User: The target is chorismate pyruvate-lyase from Pseudomonadota: MSHPALTQLRALRYLDAIPALEPQLLEWLLLEDSMTKRFEQQGKKVTVTLIREGFVTPDEIAEERDHLPDEARYWLREILLCADGEPWLAGRTVVPESTLSGPELALQKLGSTPLGRYLFTSSTLTRDFIDIGRHEQLWGRRSRLRLGGKPLMLTELFLPASPLY

The starting minibinder is: DEEEEEEEEEELFEQLRRAYPGDPRMRAILRYLERMARRNAGNPEDRRNLRRLLRSLLRRYRRRHQ

A model of the two together, with the target as the first chain:
């Protein structure tokens, strides 16, 4: 089942050049700590709407595939992050099956817990890169993150009601 | 002049690193901008955008410390 925001997220085109952006926008797009916390700092109650999650095959993760090990299965999680019930961000997480080991098995059981709250309780978190992307008037980003050296991809689309606009 | 522009860019990066030592947000921005600058070294519009942005970031620091 496809949600329109996730269709737009997957249509993001990532920038090859320095965009003409104000510093305030860059600070939002390149935030390396919790986006959930940043939205809460706007005085909002932040919640997760789960769109779908489950194992998928490589043909369902074409956008992320070049950034991850080649494997038979990946855990896919797609959500909306809502501020006082209004969707501010669409999120898509792709986790190779080999990453789901040891403590990272918990990634399959997040439910309505924002991914960021899990990530920022881990002292092993690193980020390989952030790419900034755009789809029409919307901004997004993607990162390869590592937990204990094991990779995953996180893609985020900032929706029109969010503070970036 | 391309060589003068590169020298200014390097100076601006260095000034920002000295102004914000250990600030994780600034570190993330500079890492991103350095990566993009290397990727597109010959693009004049990209270099103008880079310099404009670096100077804007320095102005924000100086306002905070006046």
């Amino acid at each position: 089942m496809s949600h329109p925001a996730l269709t737009q997220l997957r249509a993001l085109r990532y920038l090859d050049a320095i965009p003409a952006l104000e510093p305030q926008l860059l600070e939002w797009l390149l935030l390396e700590d919790s986006m959930t916390k940043r939205f809460e700092q706007q005085g909002k109650k932040v919640t997760v709407t789960l769109i779908r999650e489950g194992f998928v095959t490589p043909d369902e993760i074409a956008e992320e595939r070049d950034h991850l090990p080649d494997e038979a299965r990946y855990w896919l999680r797609e959500i909306l992050l809502c501020a006082d019930g209004e969707p501010w961000l669409a999120g898509r997480t792709v986790v190779p099956e080999s990453t789901l080991s040891g403590p990272e098995l918990a990634l399959q059981k997040l439910g309505s817990t924002p991914l960021g709250r899990y990530l920022f309780t881990s002292s092993t978190l690193t980020r390989d890169f952030i790419d900034i992307g755009r789809h029409e008037q919307l901004w997004g980003r993607r990162s390869r993150l590592r937990l204990g050296g094991k990779p995953l991809m996180l893609t985020e689309l900032f929706l029109p009601a969010s503070p970036l606009y | 002049d391309e060589e003068e522009e590169e020298e200014e860019e390097e100076e601006l990066f260095e000034q920002l690193r000295r102004a914000y030592p250990g600030d994780p947000r600034m570190r993330a921005i500079l890492r991103y901008l350095e990566r993009m600058a290397r990727r597109n070294a010959g693009n004049p519009e990209d270099r103008r955008n880079l310099r404009r942005l670096l100077r804007s970031l320095l102005r924000r620091y100086r306002r905070r410390h006046q």

Expert: All structures and binding effects here are model predictions, not experimental findings.

User: After N49W, is the binder predicted to bind more or less avidly?

Expert: Far less avidly, it seems. N49, on the binder's third helix, hydrogen-bonds to the backbone of target I18 and lies against P19 and A20. With tryptophan, the model finds no reliable placement, perhaps because the ring is too bulky for this loop.

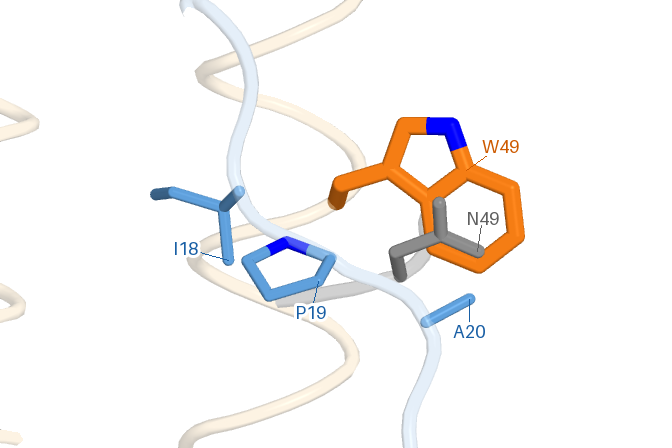
N49W beside target I18, P19 and A20, with the old side chain gray, the new one orange and target residues blue. Here and below, any dashes link polar atoms that lie close in one sampled model; the description keeps to bonds found in a majority of the models.

User: Would R60Q be expected to disrupt binding?

Expert: No, predicted binding looks undisturbed. Glutamine keeps the third helix's contact with target P23 but loses the salt bridge to E27, while binder Y32 gains contact with target P19. That charge pair appears dispensable. The starting design remains the reference.

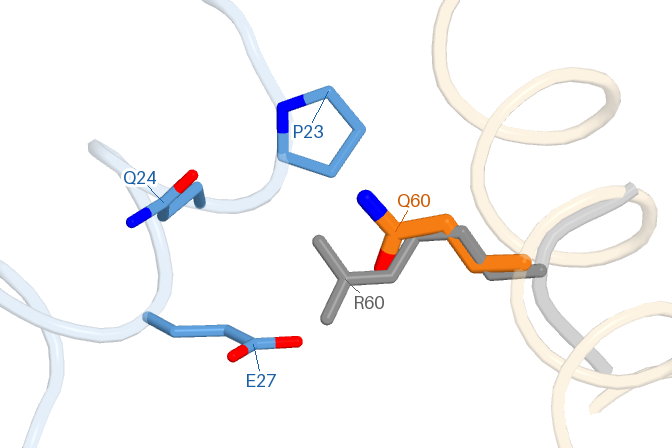
R60Q with target P23, Q24 and E27.

User: Is L33G predicted to improve on the reference?

Expert: No, it is a step backward. L33, on the second helix, rests against target I18, which glycine hardly reaches. Losing that nonpolar contact probably hurts, and glycine may also loosen the helix.

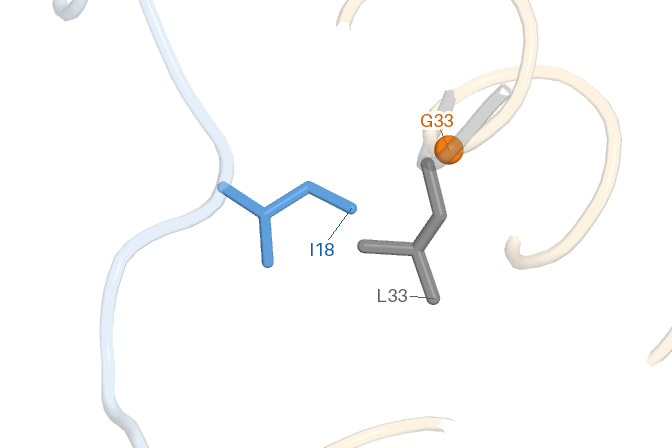
L33G with target I18.

User: With Y32R, does modelled binding get stronger or weaker?

Expert: Much weaker, it seems. The second helix's tyrosine sits against target L30 and I132, whereas the arginine variant has no dependable pose. A charged side chain is probably a poor match for this hydrophobic patch.

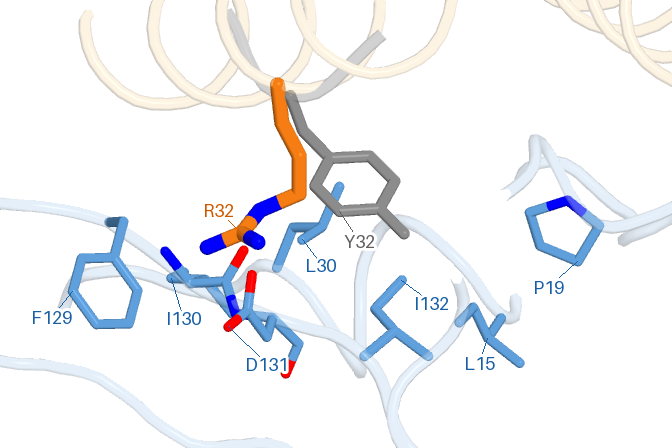
Y32R laid onto the earlier design's pose, with target residues including L30, I130 and I132.

User: Would L57F disrupt binding in the model?

Expert: No, it enhances predicted binding. On the third helix, leucine touches only target P23, while phenylalanine also reaches L26 and E27. Covering more of that target helix may help, though contacts alone cannot establish the cause. This design becomes the reference.

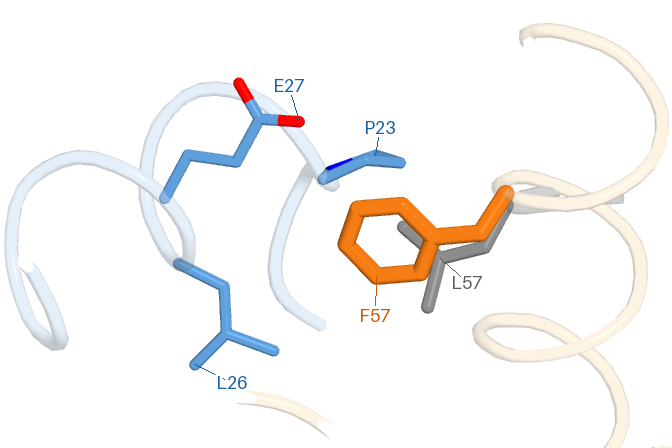
L57F with target P23, L26 and E27.

User: Does adding A37V give a predicted improvement?

Expert: No, the two are roughly equal. Alanine and valine both just graze target I18 from the second helix, so the extra carbons apparently add little. The mutation is not kept.

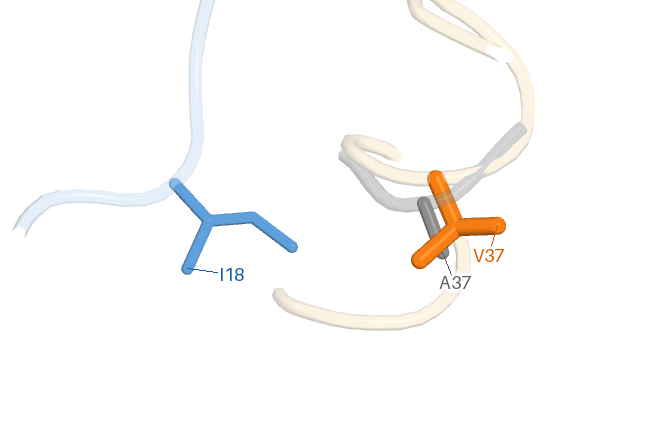
A37V with target I18.

User: After R31K, is binding expected to be tighter or looser?

Expert: Apparently neither; predicted binding looks unchanged. R31, on the second helix, forms a salt bridge with target E32. Lysine keeps the charge but loses the bridge, only brushing target R127 and D128. This pairing also seems optional, and the reference keeps arginine.

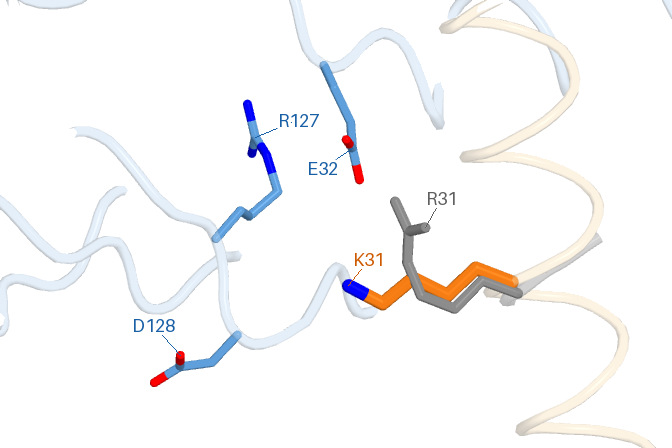
R31K with target E32, R127 and D128.

User: Would F57V be predicted to disrupt binding?

Expert: No, it looks about the same. Valine touches only target P23, giving up L26 and E27. Elsewhere, binder D46 and N49 lose hydrogen bonds to target I18, and binder I29 leaves target E27. However, binder Y32 and R60 gain contacts with target P19 and Q24, respectively, and binder R64 pairs with target E27. These may compensate, so size at 57 cannot be the whole explanation. F57 stays.

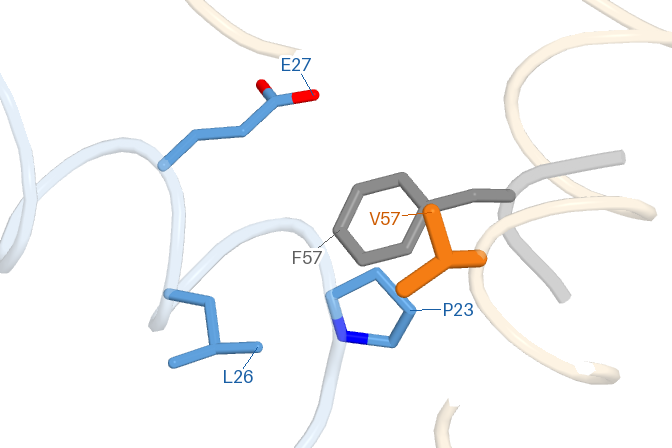
F57V with target P23, L26 and E27.

User: Is the L53S design computed to be better than the reference?

Expert: No, it is worse. L53 sits against target P23 and L26 from the third helix, while serine only skims P19, L21 and L26. A small polar residue probably leaves this nonpolar surface poorly covered.

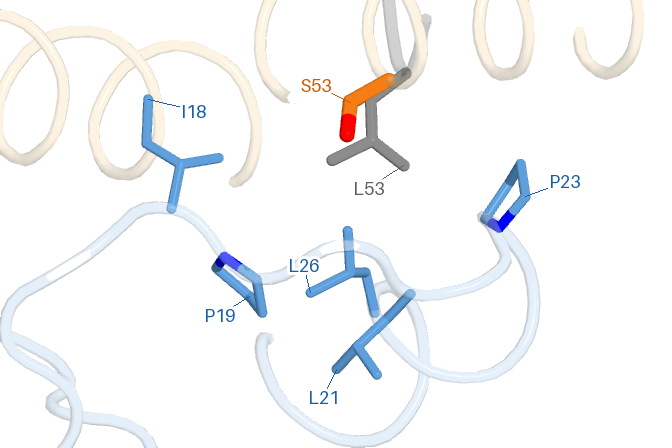
L53S with target residues including P19, L21, P23 and L26.

User: After Y32W, does the modelled binder hold on more or less avidly?

Expert: More avidly, it seems. Tryptophan keeps tyrosine's contacts with target L30 and I132, adds L26, and hydrogen-bonds to the backbone of I130. Binder L53 also reaches target L21. Unlike arginine, the broad ring plausibly fills the hydrophobic patch while still offering a hydrogen bond donor. The reference now carries W32 and F57.

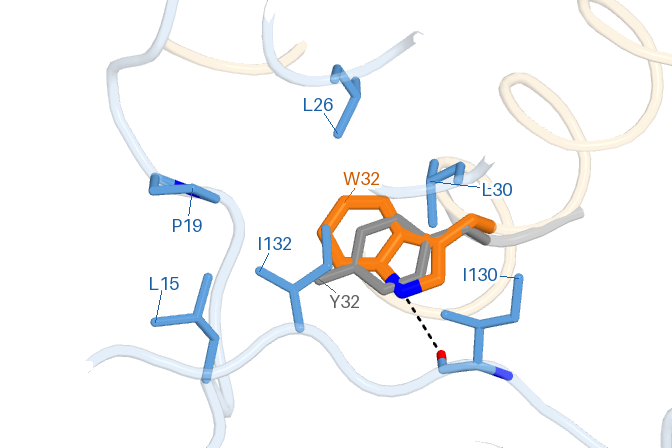
Y32W with target residues including L26, L30, I130 and I132.

User: Would I29T be expected to disrupt binding?

Expert: Yes, predicted binding is badly disrupted. I29, on the second helix, contacts target E27 and L30, and threonine keeps only L30. The binder shifts and makes some new contacts, but its W32 loses the hydrogen bond to target I130, its R31 the bridge to target E32, and its L33 the contact with target I18. Isoleucine's longer nonpolar side chain may help seat the helix.

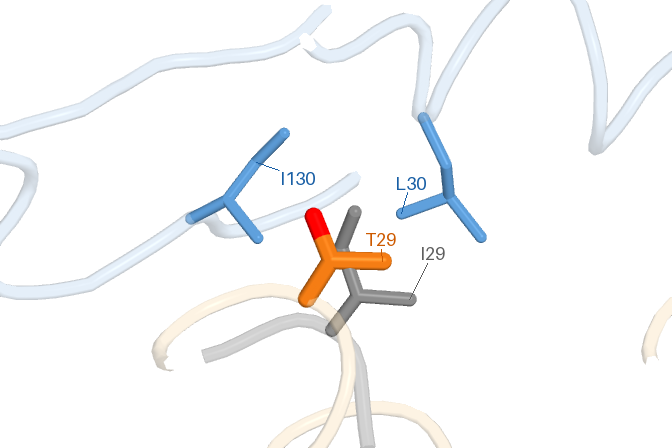
I29T with target L30 and I130, the old binder laid onto the new pose.

User: Is L50F a predicted improvement on the reference?

Expert: No, it is a large step backward. L50, on the third helix, lies against target I18, but phenylalanine makes no lasting target contact. The pose moves, and binder I29, W32 and L33 each lose an interaction. The ring may not fit where leucine does.

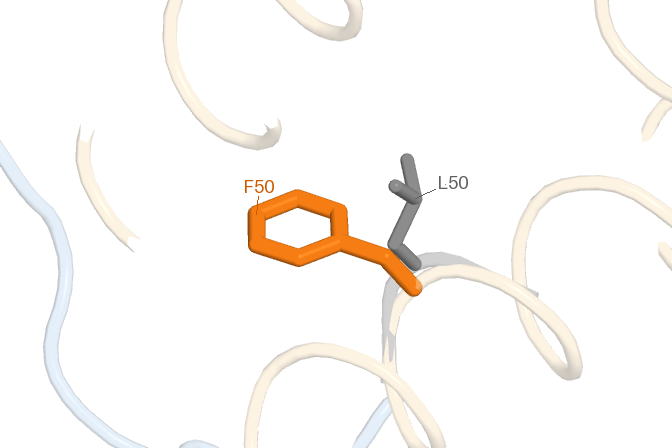
L50F with the old binder laid onto the new pose and no target residue close enough to draw.

User: With M36Y, does predicted binding rise or fall?

Expert: It appears to fall. Both side chains reach target D16, A17 and I18 from the second helix, and tyrosine adds a hydrogen bond to the backbone of L15. Yet binder L33 and N40 lose contacts with that loop, and binder D46 loses its hydrogen bond to target I18. Flexible methionine may accommodate its neighbors better than a rigid ring does.

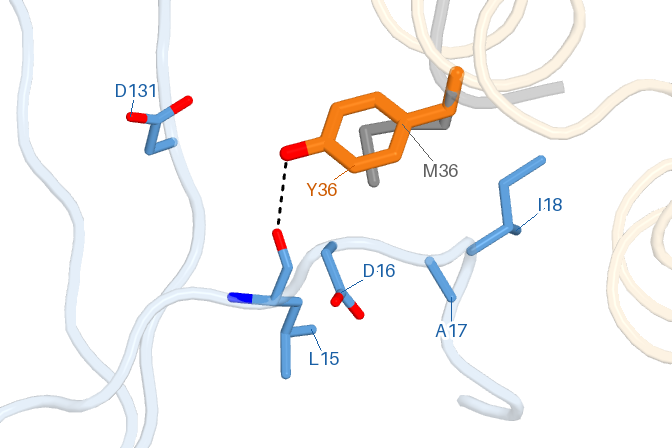
M36Y with target residues including L15, D16, A17 and I18.

User: Would D46T disrupt the modelled binding?

Expert: No, it enhances it. In the reference, this third-helix aspartate touches target A17 and I18 and hydrogen-bonds to the I18 backbone. Threonine keeps both I18 interactions but leaves A17. Binder W32 gains target L15 and L21, while binder N49 loses target A20. A neutral hydroxyl with a methyl group may suit this largely nonpolar loop better than a charge. T46 joins the reference.

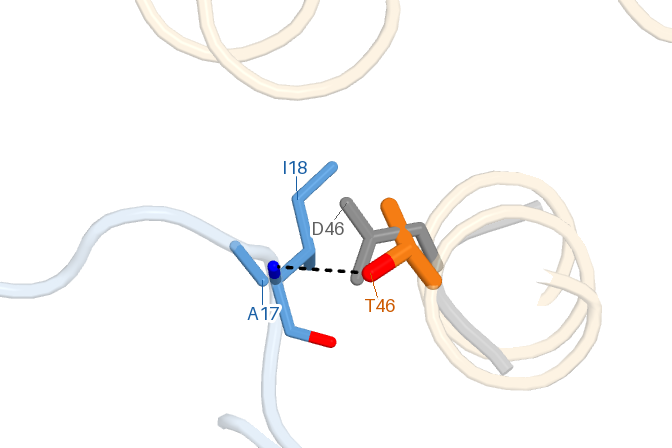
D46T with target A17 and I18.

User: Is the I29V design predicted to beat that reference?

Expert: No, it falls far behind. Valine keeps target L30 and picks up L31 but, like threonine, loses E27. Binder R25 also moves away from the like-charged target R38, without rescuing the design. Since valine is nonpolar, isoleucine's length and shape probably matter beyond hydrophobicity.

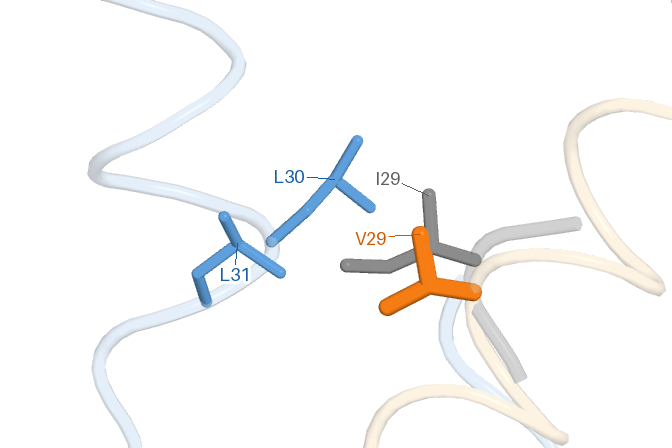
I29V with target L30 and L31, the old binder laid onto the new pose.

User: After R25E, is the binder expected to bind more or less avidly?

Expert: Less avidly, it seems. R25, on the second helix, touches target L31 and lies near the positive R38. Glutamate keeps L31, hydrogen-bonds to the backbone of target E32 and forms a salt bridge with R127. But the binder shifts toward target T126, R127 and F129. Its A28 and R31 lose target E32, and its I29 loses target E27. That displacement may outweigh the better charge match.

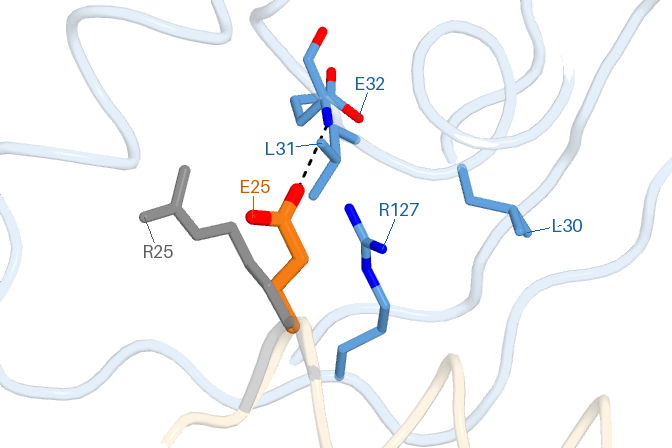
R25E with target L30, L31, E32 and R127, the old binder laid onto the new pose.

User: Which design is best overall, and what does this target want?

Expert: The best combines Y32W, D46T and L57F. It is predicted to bind far better than the start, with a confidently modelled interface: DEEEEEEEEEELFEQLRRAYPGDPRMRAILRWLERMARRNAGNPETRRNLRRLLRSFLRRYRRRHQ

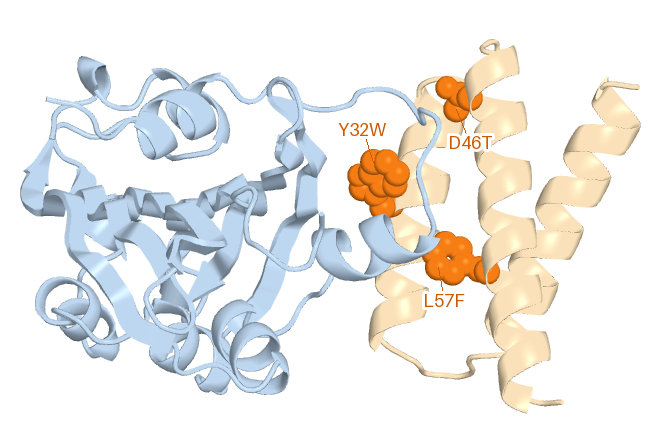
The whole final complex, target pale blue and binder pale orange, with side chains that differ from the start as orange spheres.

The predictions favor well-fitted nonpolar contacts. On the binder's second helix, they prefer tryptophan at 32, against target L15, L21, L26, L30 and I132, and isoleucine at 29, against target E27 and L30. Around the target's I18 loop, they favor binder L33, M36 and L50, with T46 and N49 hydrogen-bonding to the backbone. Against target P23 and L26, they favor binder L53 and F57, although valine at 57 does about as well.

The salt bridges from binder 31 and 60 each look dispensable, and valine at 37 changes little. The predictions argue against arginine at 32, glutamate at 25, smaller side chains at 29, 33 or 53, and aromatic rings at 36, 49 or 50.